# Nanobody variants against bacterial large ribosomal subunit protein bL21

Target, bL21: MFAIIKTGGKQYRAEAGVKLRVEKLEAEPGATVEFDALMLGGEQVVVGAPFVAGAKVVAEVVGHGKGKKVRVAKFKAKVHYRRNRGHRQPYTDILVKEIRA

Starting nanobody, numbered sequentially: QVQLQESGGGLVQPGGSLRLSCAASGFTFSDYSMSWVRQAPGEGREWVSSITDDGMIRYYADSVKGRFTIARDNVKNTLYLLMDSLKSDDTAVYYCARNSKYDFHEYDSWGQGTQVTVSS

Structure prediction before any mutation:
Amino acid sequence: MFAIIKTGGKQYRAEAGVKLRVEKLEAEPGATVEFDALMLGGEQVVVGAPFVAGAKVVAEVVGHGKGKKVRVAKFKAKVHYRRNRGHRQPYTDILVKEIRA
Amino acid sequence: QVQLQESGGGLVQPGGSLRLSCAASGFTFSDYSMSWVRQAPGEGREWVSSITDDGMIRYYADSVKGRFTIARDNVKNTLYLLMDSLKSDDTAVYYCARNSKYDFHEYDSWGQGTQVTVSS
Repeated sequence: MFAIIKTGGKQYRAEAGVKLRVEKLEAEPGATVEFDALMLGGEQVVVGAPFVAGAKVVAEVVGHGKGKKVRVAKFKAKVHYRRNRGHRQPYTDILVKEIRA
Repeated sequence: QVQLQESGGGLVQPGGSLRLSCAASGFTFSDYSMSWVRQAPGEGREWVSSITDDGMIRYYADSVKGRFTIARDNVKNTLYLLMDSLKSDDTAVYYCARNSKYDFHEYDSWGQGTQVTVSS
């Protein structure tokens, strides 16, 4: 059985025991995250309107990270410093523990 | 002008249940993620649980998972924390907090707190 969840404007297929890399979530590693399900699939398909009533996906936050860093360097002109700003796409790895229906 | 008012705390025996409420006013409640944060005697503040503005995603600290349920009612502008299977370690002042729109890990408004005491 799998569920479709939505976070960070994107949809993901969740299955128990599967690790997902999603748009950054706002919880520390070890925290539990609970999602409403948009759809359940497998032997039967249940589609939510907008979510499947009583269904939830339980996951654990494994950790956070960032994708490839693209640096926008600033020049140091004098004794004043300029911050070297990098930007990366933040992500969170979660481990799906359970899908409750 | 943001106001957060907690209620529902009290004295309870281990294994008991409580429901905390937080009435919100002075802002558009449905635009903000909300959190519960607790402070035990002599300790710093400990994050407990958070819920997204639309309620679709709920976060729990490891210490409370499976026992606490966060919920919100965006019609009544109220945040809830349903606490089951309470332990002495859950004794604390529980604060309702509004998450910043700019940094989810920061809180820009706090209630005055409600005392929860779990006595064995």

All structures and binding outcomes here were predicted by modeling, and none was measured.

1. I57L sharply decreased predicted affinity. In the starting nanobody, Ile57 of CDR2 packed against target strand residues Thr7 and Phe35, whereas the leucine variant could not be placed reliably on the target. The two side chains are alike in size and hydrophobicity, so the site probably depended on the β-branched shape of isoleucine, which also suits an extended backbone. The starting design remained the parent sequence.

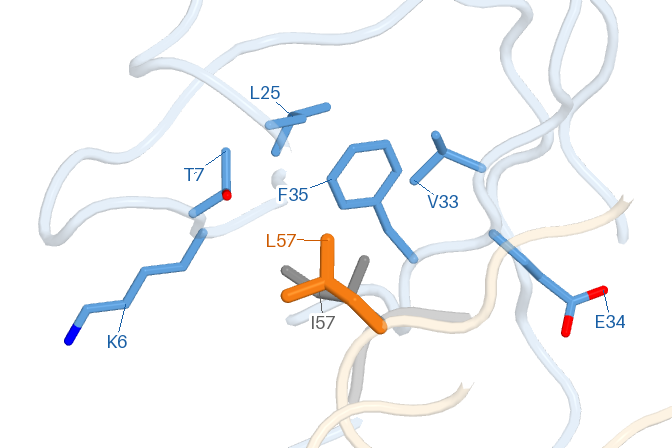
I57L near target Thr7, Val33 and Phe35, with the old side chain in gray, the new one in orange and target residues in blue. Each close-up shows one of several predicted models, with close polar atoms joined by dashes; the text follows the consensus of the predictions, so the two can differ.

2. F104L/H105Q was predicted to be tolerated, with no clear gain or loss. In CDR3, Leu104 rested against target loop residue Glu26, as Phe104 had. His105 had only grazed Glu26, and Gln105 made similarly faint contact with target Glu26 and Ala27. The nearly unchanged contacts fitted the neutral result, and neither mutation was kept.

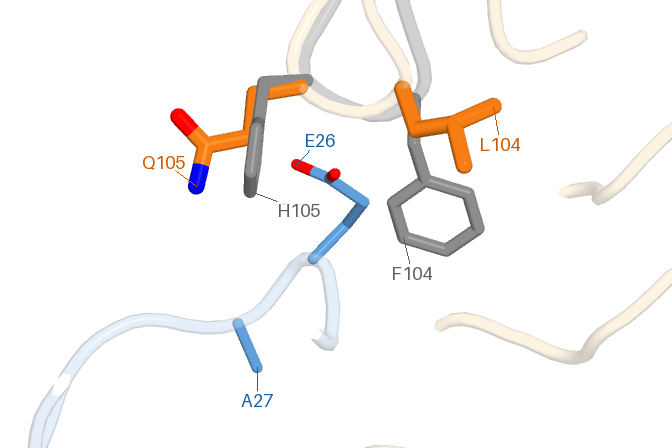
F104L/H105Q beside target Glu26 and Ala27.

3. F104N increased predicted affinity. Binder residue 104 lay against target Glu26 both before and after the mutation, so no new contact accounted for the gain. A small polar amide may have been a better neighbor for a charged, solvated carboxylate than a large hydrophobic ring. This variant became the parent sequence.

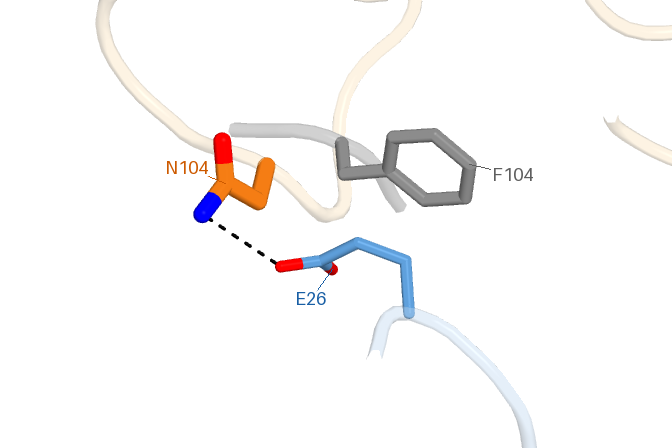
F104N next to target Glu26.

4. M56A outperformed the parent sequence in silico by a wide margin. Met56 in CDR2 had formed a backbone-to-backbone hydrogen bond with target strand residue Asp36. Ala56 kept that bond and also packed against target loop residue Phe51, while binder framework residue Tyr60 gained contact with target Glu34. Since a shorter side chain brought additional contacts, removing methionine may have let this stretch of the nanobody settle more closely against the target. M56A was carried forward with F104N.

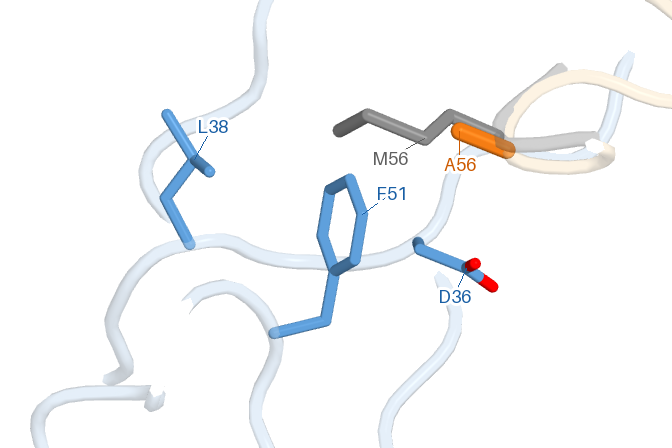
M56A with target Asp36, Leu38 and Phe51.

5. A56L was predicted to be severely damaging. Ala56 had combined a main-chain hydrogen bond to target Asp36 with packing against target Phe51, but leucine left the model without a dependable binding arrangement. Although leucine often pairs well with aromatic rings, it restored roughly the bulk of methionine, and there was probably too little room for it. Ala56 was retained.

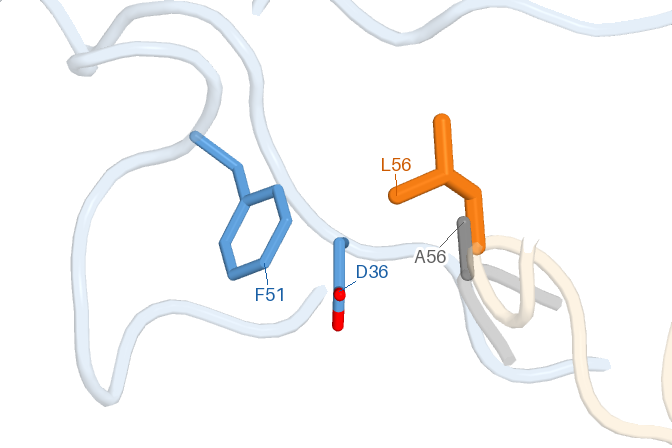
A56L beside target Asp36 and Phe51.

6. The G55F/R58Y variant was expected to be a much weaker binder. In the parent CDR2, Gly55 only brushed target Asp36, while Arg58 formed salt bridges with target Glu34 and Asp36, packed against Glu34 and hydrogen-bonded to it backbone to backbone. No trustworthy complex emerged for the variant. Tyrosine removed the positive charge facing those acidic residues, and phenylalanine put a large ring where there had been no side chain. Either could have caused the loss, and both were discarded.

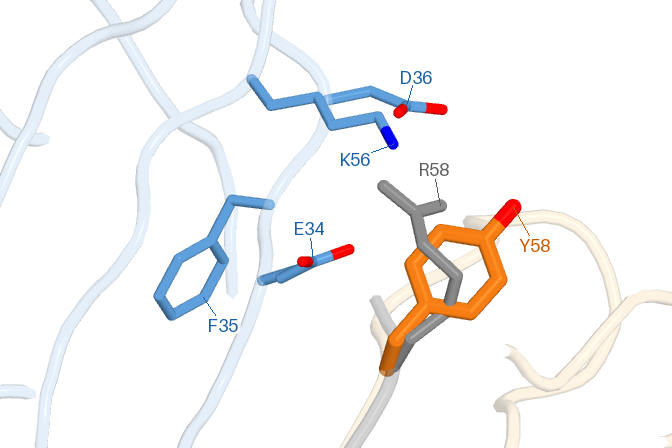
R58Y, with the variant laid onto the parent pose, near target Glu34, Phe35, Asp36 and Lys56.

7. With A56Y, predicted affinity decreased steeply. Tyr56 preserved the backbone hydrogen bond to target Asp36 and the contact with target Phe51, and it added packing against Asp36, so the contacts alone did not explain the result. As with methionine and leucine, bulk was a plausible cost, perhaps because the ring crowded the neighboring carboxylate or hindered close approach. The parent sequence was unchanged.

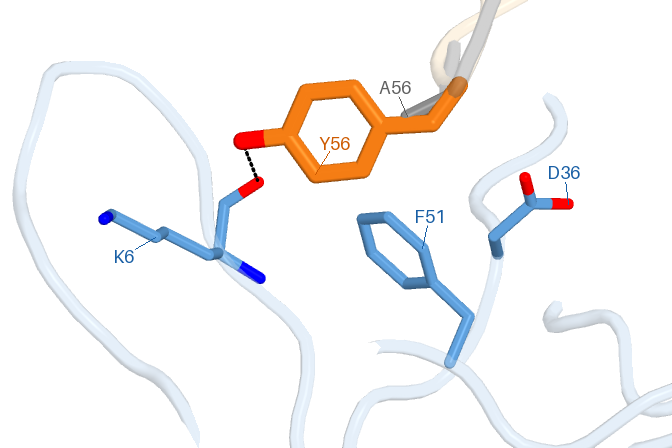
A56Y among target Lys6, Asp36 and Phe51.

8. A56Y/Y59H underperformed badly in silico. Tyr59 in CDR2 had covered a hydrophobic patch made of target Leu25, Ala27 and Val33, and the double mutant had no well-defined position on the target. The smaller, more polar histidine may have covered that patch less well. However, A56Y alone had already been very unfavorable, so the effect of Y59H could not be isolated. Neither mutation was adopted.

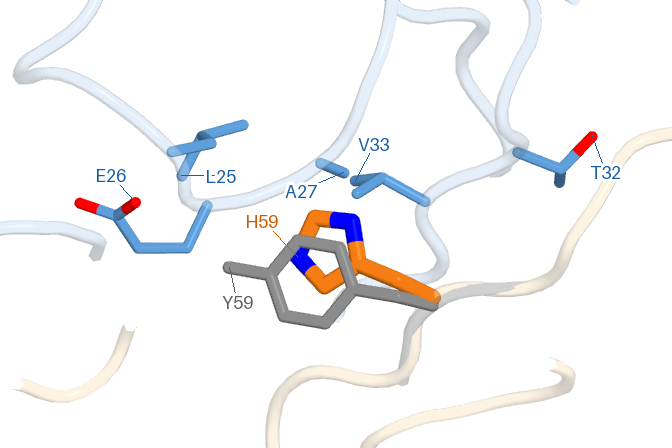
Y59H, with the variant superimposed on the parent pose, near target Leu25, Ala27 and Val33.

9. R58L was expected to hurt binding greatly. Leucine could offer a nonpolar surface, but it could not replace the salt bridges from binder Arg58 to target Glu34 and Asp36, and the variant's placement was too uncertain to interpret. Unlike the earlier double mutant, this variant showed that replacing the arginine was enough to cause a large predicted loss. Arg58 stayed in the parent sequence.

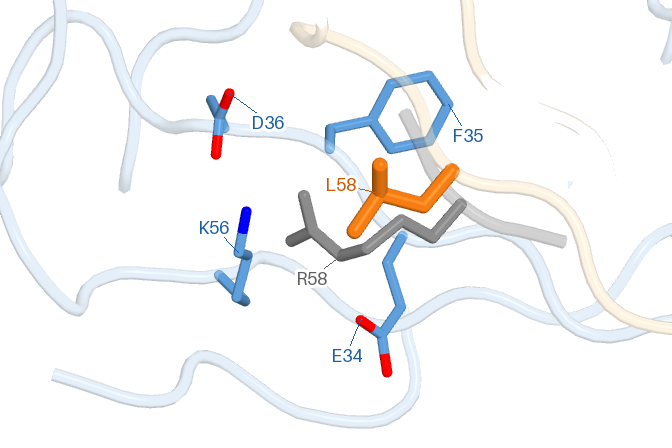
R58L with target Glu34, Phe35, Asp36 and Lys56.

10. R58I also caused a large decrease in predicted affinity. Again, no reliable bound structure was obtained. Isoleucine favors the extended backbone suited to pairing with target Glu34, but that evidently did not compensate for losing arginine. Together, the two aliphatic replacements suggested that this acidic part of the target called for a long, positively charged side chain. The mutation was dropped.

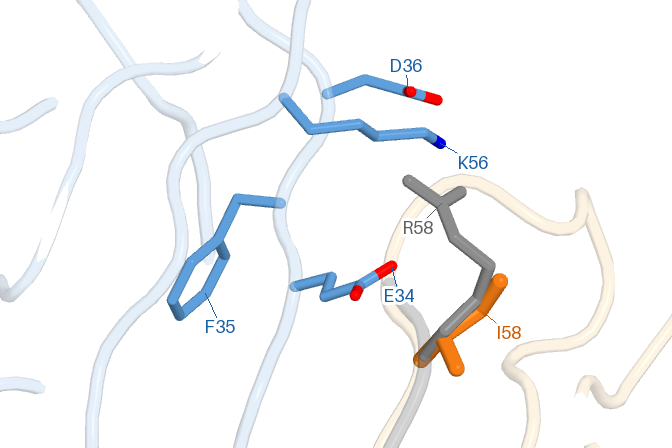
R58I near target Glu34, Phe35, Asp36 and Lys56.

11. H105N left predicted affinity essentially unchanged. In the current parent sequence, His105 of CDR3 hydrogen-bonded to target Glu26 and packed against it, a closer association than in the starting design. Asn105 made only glancing contact with that glutamate. Losing the bond at no clear cost suggested that it contributed little, as is common when water can satisfy both partners. His105 was kept.

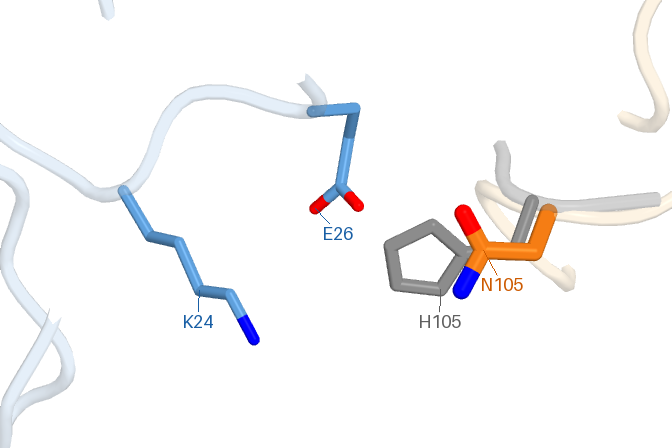
H105N beside target Lys24 and Glu26.

12. H105R performed about as well as the parent sequence in silico. In place of the histidine's hydrogen bond and packing, Arg105 formed salt bridges with target Glu26 and Glu28, but it also came close to the positively charged target Lys24. That repulsion, or the cost of ordering a long flexible side chain, may have offset the attraction. The mutation was not carried forward.

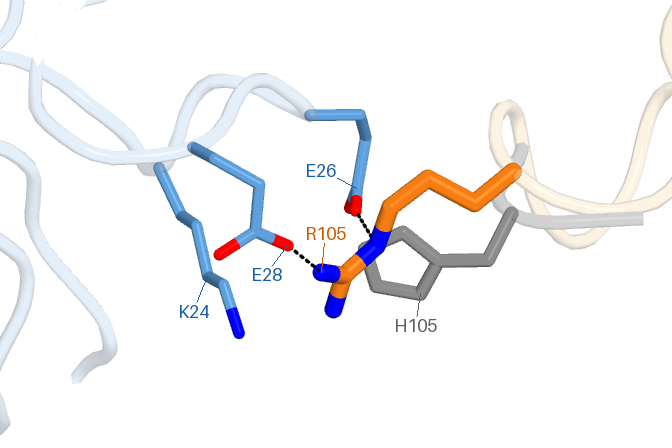
H105R among target Lys24, Glu26 and Glu28.

13. The A56V variant was expected to be a weaker binder, though the loss was smaller than with leucine or tyrosine. Val56 retained both the backbone hydrogen bond to target Asp36 and the packing against target Phe51. With no contact lost, the likeliest explanation was that even two extra methyl groups compromised the fit. Alanine, the smallest residue tried at this position, remained in place.

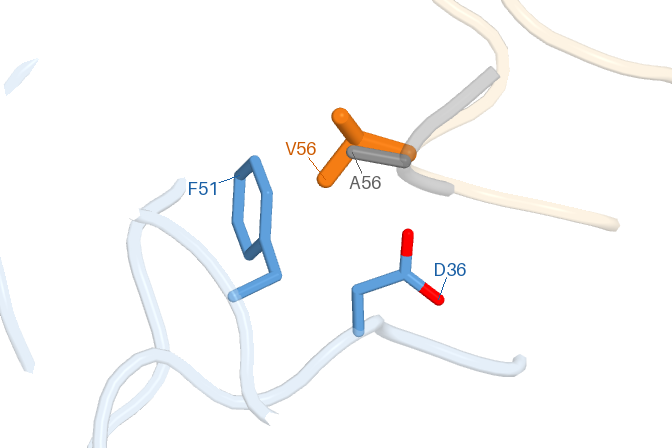
A56V next to target Asp36 and Phe51.

14. G55R was predicted to be damaging. Like Gly55, Arg55 only skimmed target Asp36, and its positive charge produced no salt bridge. The contacts gave no clear reason for the decline. Glycine may have allowed a CDR2 backbone conformation that was harder to adopt with a side chain present, and it stayed in the parent sequence.

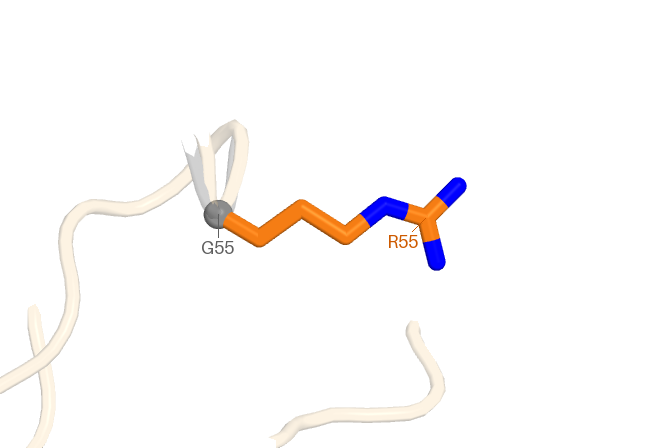
G55R, with no target residue near enough to be drawn.

15. D103G/N104G was predicted to be advantageous. Neither Asp103 nor Gly103 in CDR3 made persistent contact with the target. Asn104 had packed against target Glu26, whereas Gly104 scarcely reached it, and binder His105 also lost its hydrogen bond and packing with Glu26. The gain therefore came despite reduced contact. Removing a negative charge from a loop facing acidic target residues may have helped, or the glycines may have relieved strain, but neither mutation was tested alone. The pair was carried into the new parent sequence.

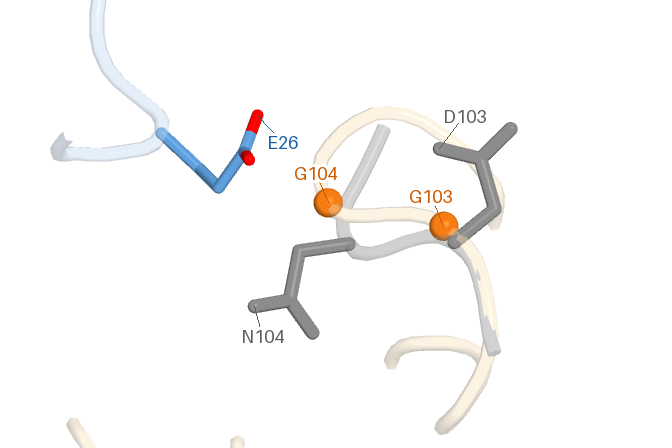
D103G/N104G with target Glu26.

16. H105K was predicted to be tolerated but brought no clear benefit. His105 now made only marginal contact with target Glu26 and Ala27, and Lys105 found no consistent partner despite its positive charge. This agreed with the other neutral replacements at position 105 and suggested that the interface depended little on this side chain. The parent sequence was kept.

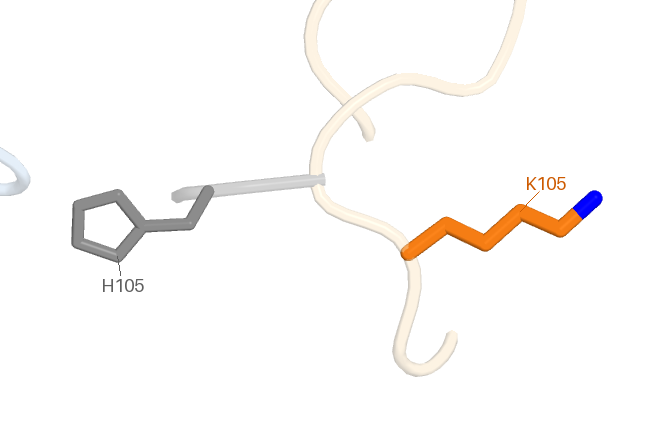
H105K, with the old binder laid onto the new pose and no target residue close enough to be drawn.

17. I57Y strongly underperformed the parent sequence in silico. Ile57 had fitted against target Thr7 and Phe35, and with tyrosine the model did not settle on a credible complex. A large ring with a polar hydroxyl was probably a poor match for the space that the compact isoleucine filled. Since leucine had also fared badly, shape appeared to matter here beyond hydrophobicity alone. Ile57 was retained.

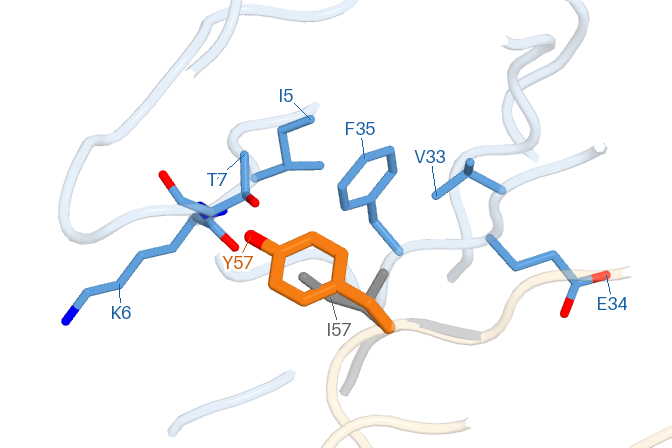
I57Y, with the variant laid onto the parent pose, near target Ile5, Thr7, Val33 and Phe35.

The best design overall was variant 15, which carried M56A/D103G/F104G relative to the starting nanobody. It was expected to be a much stronger binder than the start, and its interface was modeled with confidence.

Final sequence: QVQLQESGGGLVQPGGSLRLSCAASGFTFSDYSMSWVRQAPGEGREWVSSITDDGAIRYYADSVKGRFTIARDNVKNTLYLLMDSLKSDDTAVYYCARNSKYGGHEYDSWGQGTQVTVSS

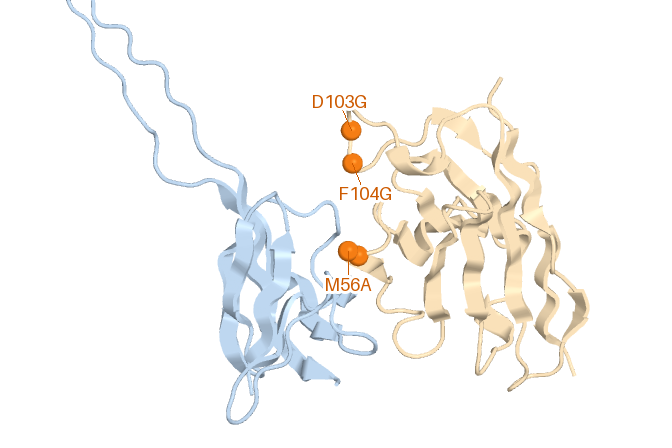
The whole final complex, with the target in pale blue, the binder in pale orange and the residues changed by M56A/D103G/F104G as orange spheres.

The predictions favored a binder that laid CDR2 and the adjoining framework along the target strand from Ala31 to Asp36. Binder Ala56, Arg58 and Tyr60 made backbone hydrogen bonds with target Asp36, Glu34 and Thr32, respectively. Along this stretch, the preferred side chains were a small alanine at 56 against target Phe51, a β-branched isoleucine at 57 against target Thr7 and Phe35, and a positively charged arginine at 58 bridging target Glu34 and Asp36, with glycine preferred at 55. Binder Tyr59 covered target Leu25, Ala27 and Val33, although it was never mutated alone. In the framework, Trp47 packed against target Ala31, Tyr60 against target Thr32 and Glu34, and Lys65 against target Thr32, but alternatives were not tested.

The changes to avoid, according to the models, were added bulk at binder positions 55 and 56, a different shape at 57 and loss of the arginine at 58. CDR3 was more permissive: it fared best with glycines at 103 and 104 together, and extra polar contacts from position 105 to the target loop around Glu26 brought no predicted benefit.